The target was a cytosolic protein from Bacillales.

Target sequence: MRFIDEVYELYRGHFNGDEEDITAVVVGILAEQSRDDLLDLVEEMDEEELFHMLATYMIEVMKRKVAMEDEHFPTSIMH

Starting minibinder sequence: SGANEELMEEIKEEFKARLKETVEQGGTNADLAAVFEEFMAFLDQLAAENPGDPELQRLIHQAKIDLPAIVAVVMKRNS

Computed backbone of the complex, before any changes:
């Protein structure tokens, strides 16, 4: 059984499927992992899962970099 | 209140102690999951007994998020 399957079993039955609770549980669990623990989790992933994880991460980083550059072009101000 | 926060910390410390005992006695990850389910049920009961206390409700919810993080670390190291 992979770690993500164990996390799901801890989660199910105690929380709603809302995004806030999913995020809090996942982030809370990962925050307790050492760097080596996190690398062990990556080793469980197959190639397709790894590709998706890295792509998701890189897309979010690129979006953040674009948003930071847009702070120099005042087309709108968020309230 | 400070008393409610102290109660939550005591519950988490008792949970950690129970997990440690389970591992020391040669318990499996299934045994650790059973301890987790017992404490989640206790927190649910405590919330049900105090419906008019929003502070306690918030603290119990946070404890319910914290317990998966605690047990996931112990399960990973017990594997």
């Amino acid at each position: 059984m992979r770690f993500i399957d164990e996390v799901y079993e801890l989660y199910r039955g105690h929380f709603n499927g809302d995004e806030e609770d999913i995020t809090a549980v996942v982030v809370g669990i990962l925050a307790e992992q050492s760097r080596d623990d996190l690398l062990d989790l990556v080793e469980e992933m197959d190639e397709e899962e790894l590709f998706h994880m890295l792509a998701t991460y890189m897309i979010e980083v690129m979006k953040r970099k674009v948003a930071m550059e847009d702070e120099h072009f005042p087309t709108s101000i968020m309230h | 209140s400070g008393a409610n926060e102290e109660l939550m910390e005591e519950i988490k410390e008792e949970f950690k102690a129970r997990l440690k005992e389970t591992v020391e006695q040669g318990g499996t990850n299934a045994d650790l999951a059973a301890v987790f389910e017992e404490f989640m049920a206790f927190l649910d009961q405590l919330a049900a007994e105090n419906p008019g206390d929003p502070e306690l409700q918030r603290l119990i919810h946070q404890a319910k998020i914290d317990l998966p993080a605690i047990v996931a670390v112990v399960m990973k190291r017990n594997s």

All structures and outcomes described here were predicted by a structural model, and none was verified by measurement.

The first mutant, P68D in the binder's third helix, was strongly disfavored by the calculation. Pro68 had rested against target Phe15 and Ile29, whereas the aspartate mutant could not be placed reliably on the target. Burying a carboxylate among nonpolar side chains probably cost too much, since it would shed water without finding a charged partner. The starting design remained the incumbent.

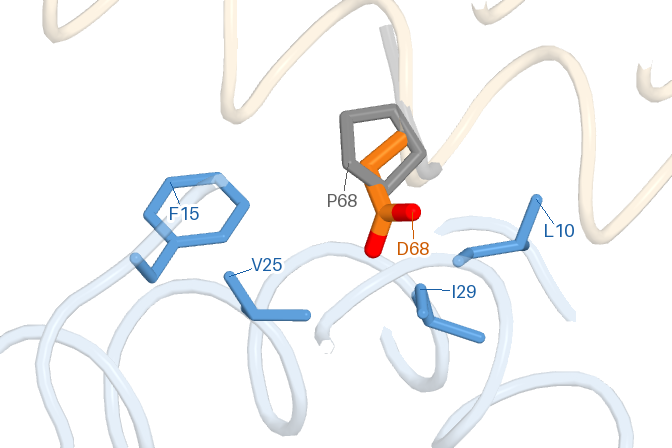
P68D is laid onto the starting pose, with the old side chain in gray, the new one in orange, and target Leu10, Phe15, Val25 and Ile29 in blue. The close-ups each come from a single predicted structure, whose polar contacts are dashed; the description keeps to bonds found in a majority of the models.

V71F, on the same helix, greatly reduced predicted binding. Phenylalanine touched target Leu10 as valine had, and binder Ile65 gained target Phe15, but binder Met40 and Met75 lost their contacts with Phe15 and Leu10, respectively. The ring may have been too bulky to sit there without displacing its neighbors.

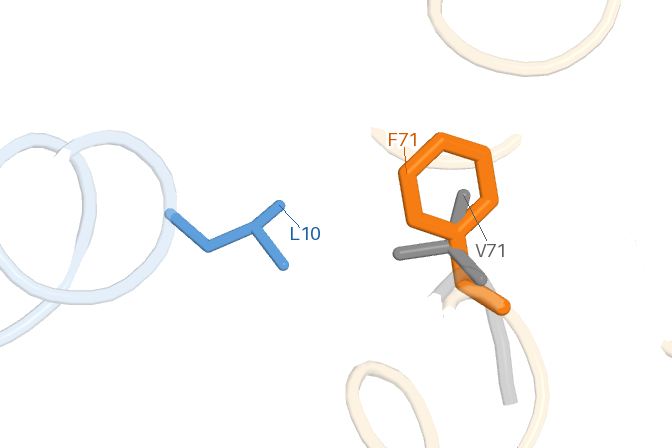
V71F is shown beside target Leu10.

In the second helix, N29R left predicted binding essentially unchanged. Asn29 had only grazed target Glu6, and arginine formed a salt bridge with it, while binder Met75 lost target Leu10. An ion pair at the rim of an interface competes with water, which may explain the lack of benefit.

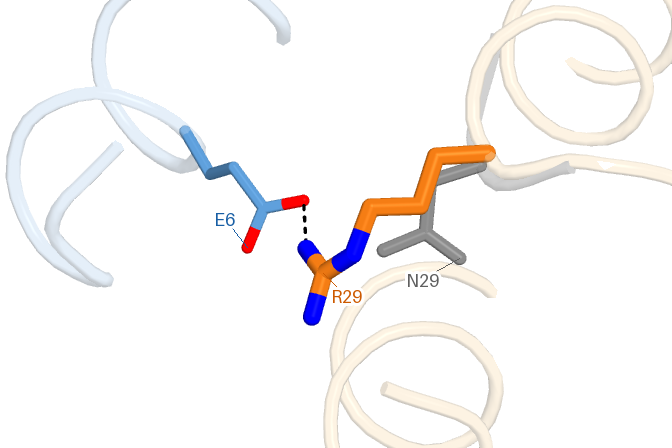
N29R is shown with target Glu6.

N29K made no appreciable difference to predicted binding. Lysine both lay against target Glu6 and paired with its charge, with no contacts lost elsewhere. Two different cations had thus made this bridge without an advantage, and Asn29 stayed.

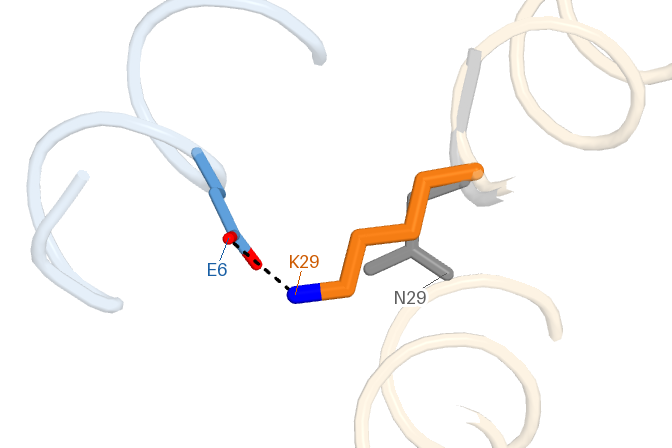
N29K appears next to target Glu6.

A33K, one turn further along, was predicted to boost binding and became the incumbent. Alanine had made no lasting contact, but lysine reached target Glu9, packing against it and forming a salt bridge. Elsewhere, binder Ile65 gained target Phe15, binder Pro68 lost it, and binder Met75 lost target Leu10. The longer side chain probably helped by bringing an idle position into the interface.

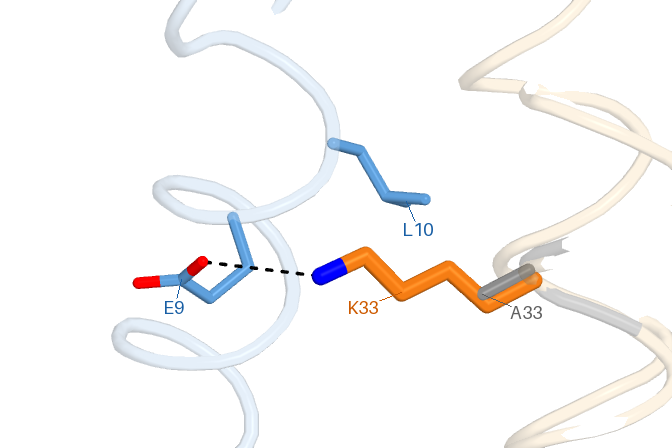
A33K is shown with target Glu9 and Leu10.

With Lys33 carried forward, R77N near the end of the third helix was neutral in the calculation. Arginine's salt bridge to target Asp37 disappeared, and asparagine found no steady partner. The bridge seemed dispensable, perhaps because neighboring binder Lys76 also engaged Asp37.

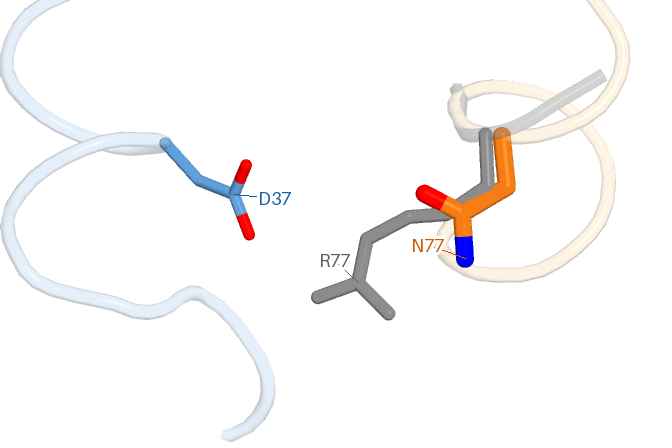
R77N is drawn with target Asp37.

Predicted binding was about the same after D44F in the second helix. Neither aspartate nor phenylalanine held a contact with the target, so the added hydrophobic surface apparently had nothing to bury itself against.

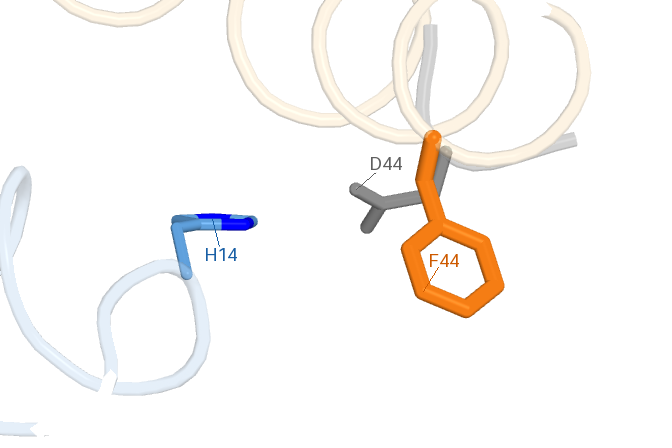
D44F is shown with target His14.

The calculation disfavored E37I, also in the second helix. Glu37 had hydrogen-bonded to target His14, which isoleucine only brushed. Binder Lys33 also left target Glu9 for a salt bridge with Glu6, and binder Pro68 regained target Phe15. The likeliest cost was the hydrogen bond, which a hydrocarbon side chain cannot make, although the shift of Lys33 may have contributed.

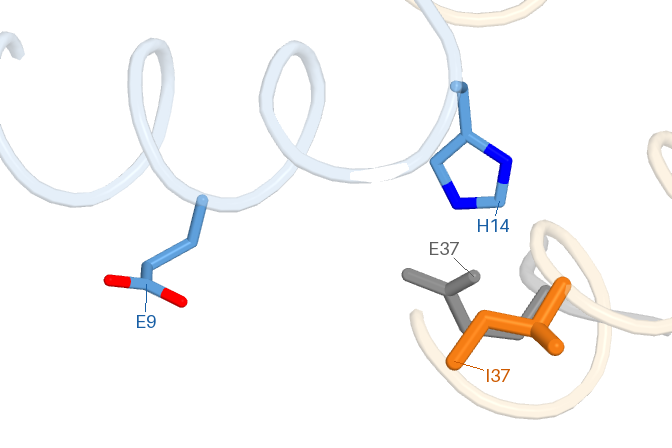
E37I appears with target Glu9 and His14.

R77K had no clear effect on predicted binding. Lysine preserved the positive charge but did not maintain arginine's bridge to target Asp37. As with asparagine, losing that pair appeared to cost little, and the incumbent kept Arg77.

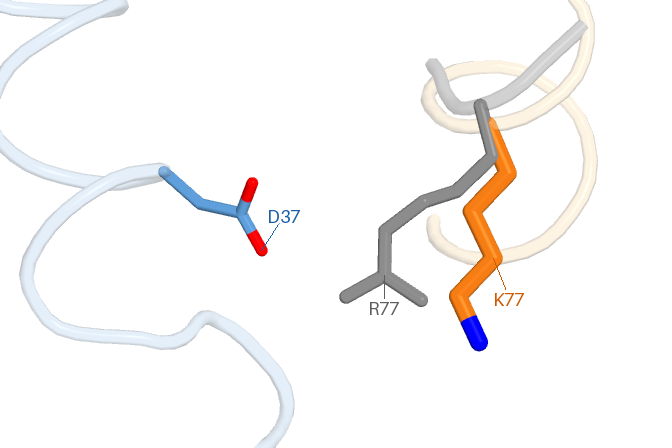
R77K is shown with target Asp37.

A69L, in the third helix, was predicted to diminish binding. Leucine lay against target Gly28 and Ile29, as alanine had, and reached no new partner. Meanwhile binder Lys33 lost its packing and salt bridge with target Glu9, and binder Met40 lost target Phe15. Leucine's shape may have fitted this surface poorly, shifting the binder enough to loosen the contacts of its second helix.

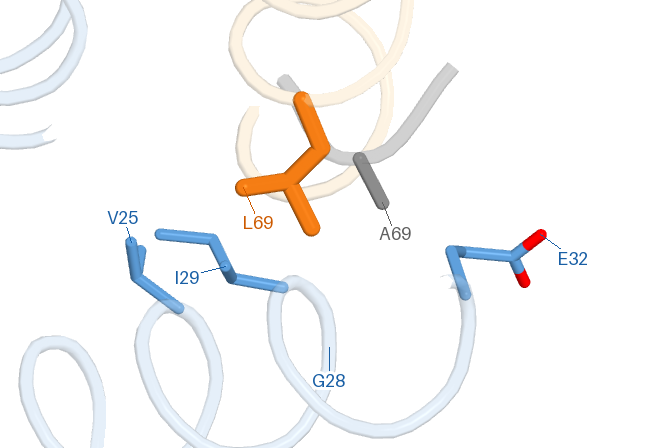
A69L is drawn among target Val25, Gly28, Ile29 and Glu32.

P68L improved predicted binding, and this mutant became the incumbent. Proline had by then touched only target Ile29, whereas leucine reached target Leu10, Tyr11, Phe15 and Val25. Binder His61 gained packing against target Phe15 and Asp21, binder Lys33 exchanged its Glu9 contacts for packing against target Leu10, and binder Lys76 stopped packing against target Asp37. Leucine probably filled a hydrophobic hollow that proline had left partly empty, a reading that also fitted the poor result with aspartate.

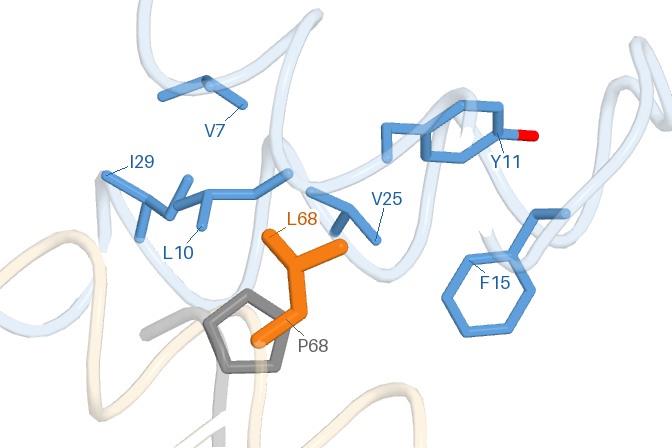
P68L is shown among target Val7, Leu10, Tyr11, Phe15, Val25 and Ile29.

Added to A33K/P68L, A69I was favored by the calculation and was carried forward. Alanine had contacted only target Gly28 in this background, while isoleucine covered Val25, Gly28 and Ile29. Binder Arg77 lost a hydrogen bond to the backbone of target Glu32. Glycine leaves a shallow spot on a helix, and isoleucine, which branches close to the backbone, may have suited it better than leucine. However, A69L had been tested alongside Pro68, so the comparison did not isolate side-chain shape.

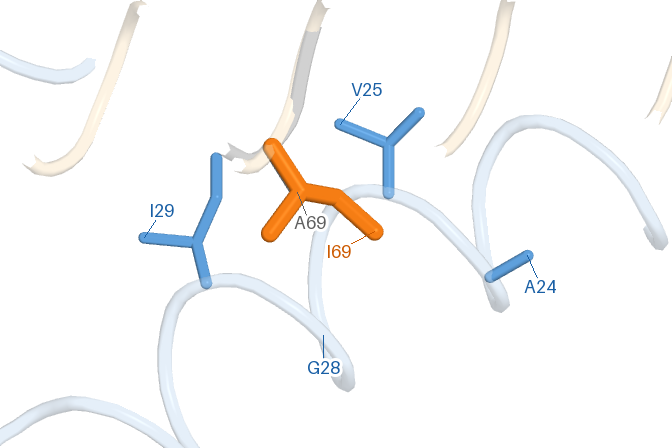
A69I appears with target Ala24, Val25, Gly28 and Ile29.

L68I left predicted binding level with that of the new incumbent. Isoleucine kept target Tyr11, Phe15 and Val25 but not Leu10, and binder Glu37 and Met40 lost packing against target His14 and Phe15, respectively. The hollow seemed to accept either branched aliphatic side chain despite these losses, and Leu68 stayed.

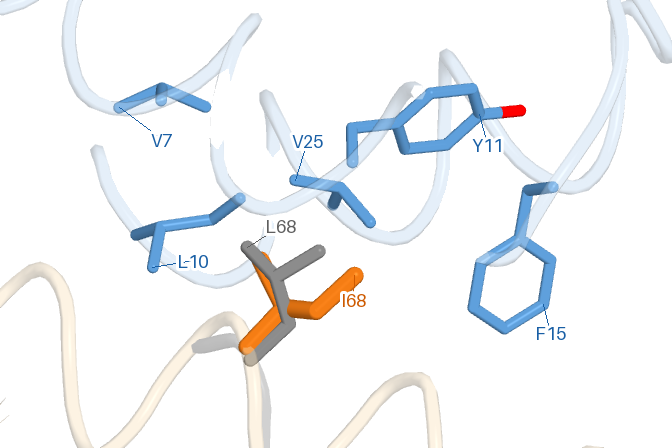
L68I is drawn among target Val7, Leu10, Tyr11, Phe15 and Val25.

The third-helix substitution A63L was neither favored nor disfavored by the calculation. Neither side chain made a steady contact with the target, which was probably too far away for the extra bulk to matter.

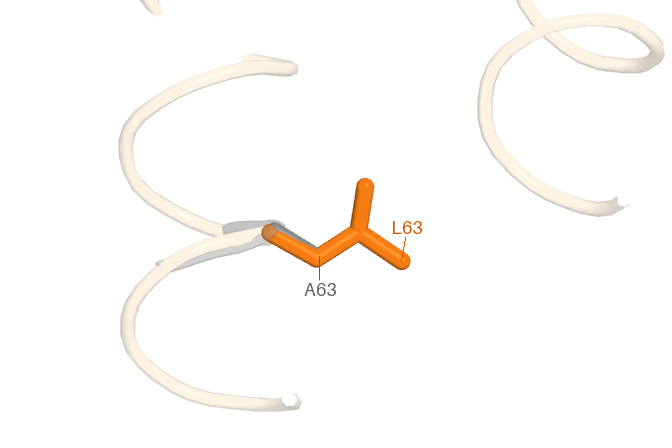
A63L is shown with no target residue close enough to draw.

With N29M, predicted binding was essentially unchanged. Methionine gave up asparagine's marginal contact with target Glu6 and found no other. Further away, binder Lys76 regained packing against target Asp37 and binder Arg77 its hydrogen bond to the target Glu32 backbone, while binder Met75 lost target Leu10. Position 29 appeared indifferent to both the cationic and the nonpolar replacements tried.

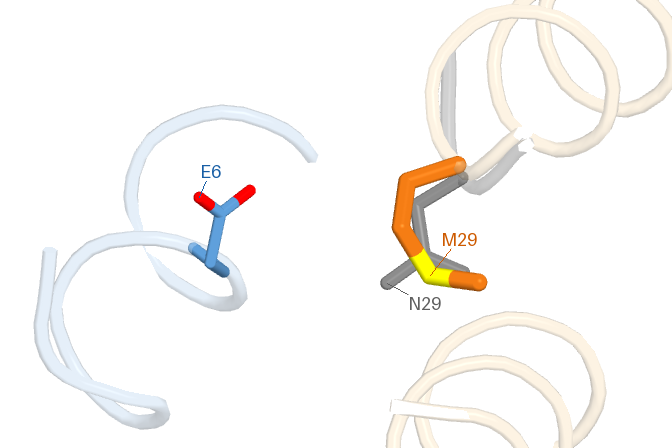
N29M is shown with target Glu6.

K33F did not appreciably alter predicted binding. The aromatic ring leaned on target Leu10, as lysine had. With the Glu9 bridge already absent from the incumbent, lysine was probably contributing through its hydrocarbon stem, a role that phenylalanine could also fill.

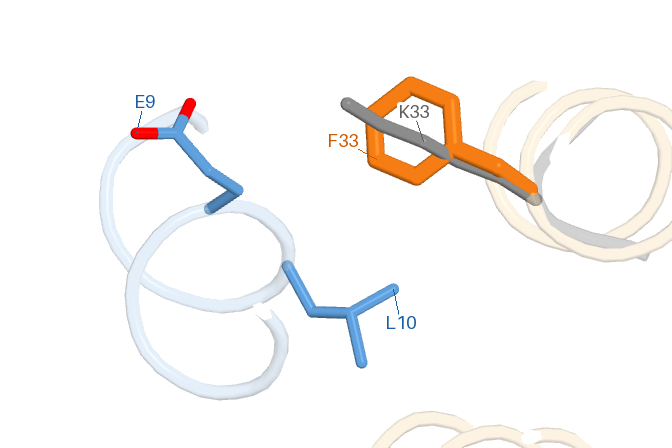
K33F appears beside target Glu9 and Leu10.

K33Q was likewise neutral in the calculation, so Lys33 remained. Glutamine preserved the contact with target Leu10, suggesting that in this background the position depended more on reach than on charge.

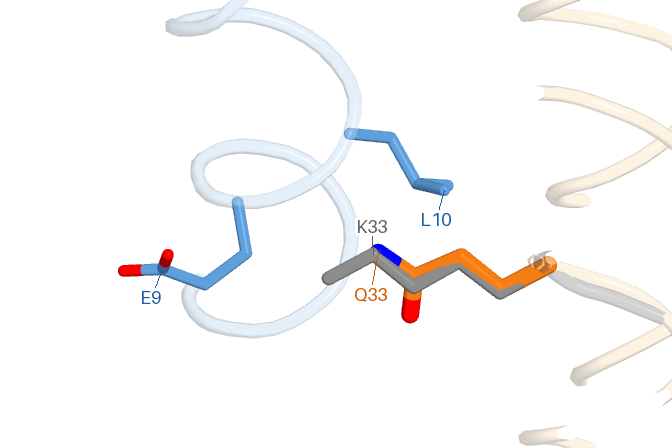
K33Q is drawn with target Glu9 and Leu10.

The best design overall was A33K/P68L/A69I. Its predicted binding was greatly improved over the start, and its interface was modelled with confidence.

Final sequence: SGANEELMEEIKEEFKARLKETVEQGGTNADLKAVFEEFMAFLDQLAAENPGDPELQRLIHQAKIDLLIIVAVVMKRNS

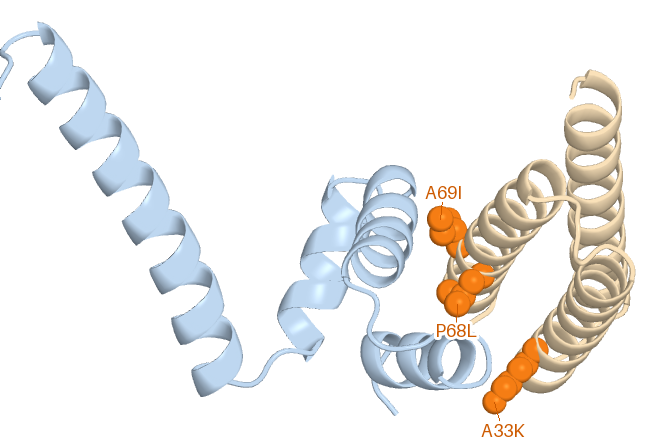
The final complex is shown with the target in pale blue, the binder in pale orange, and the A33K/P68L/A69I side chains as orange spheres.

Taken together, the predictions favored well-fitted aliphatic packing from the binder's third helix. Position 68 did best with leucine or isoleucine against target Tyr11, Phe15 and Val25, and position 69 with isoleucine across target Val25, Gly28 and Ile29. On the second helix, the predictions favored a side chain at 33 long enough to reach target Glu9 or Leu10, and a hydrogen-bonding glutamate at 37 facing target His14.

The rest of the modelled interface included binder Phe36, Met40, Lys64, Ile65, Val71 and Met75 around target Leu10, His14 and Phe15, and binder Ala72 and Val73 on target Ile29. Binder His61 hydrogen-bonded to target Asp21, and binder Lys76 paired with target Asp37. Of these positions only 71 was varied, so the preferences of the others remained untested.

The substitutions tried at binder positions 29, 44, 63 and 77 offered no predicted gain, even when they added a salt bridge. The changes to avoid, according to the calculation, were above all aspartate at 68 and phenylalanine in place of the compact Val71, followed by isoleucine at 37 and, at least alongside Pro68, leucine at 69.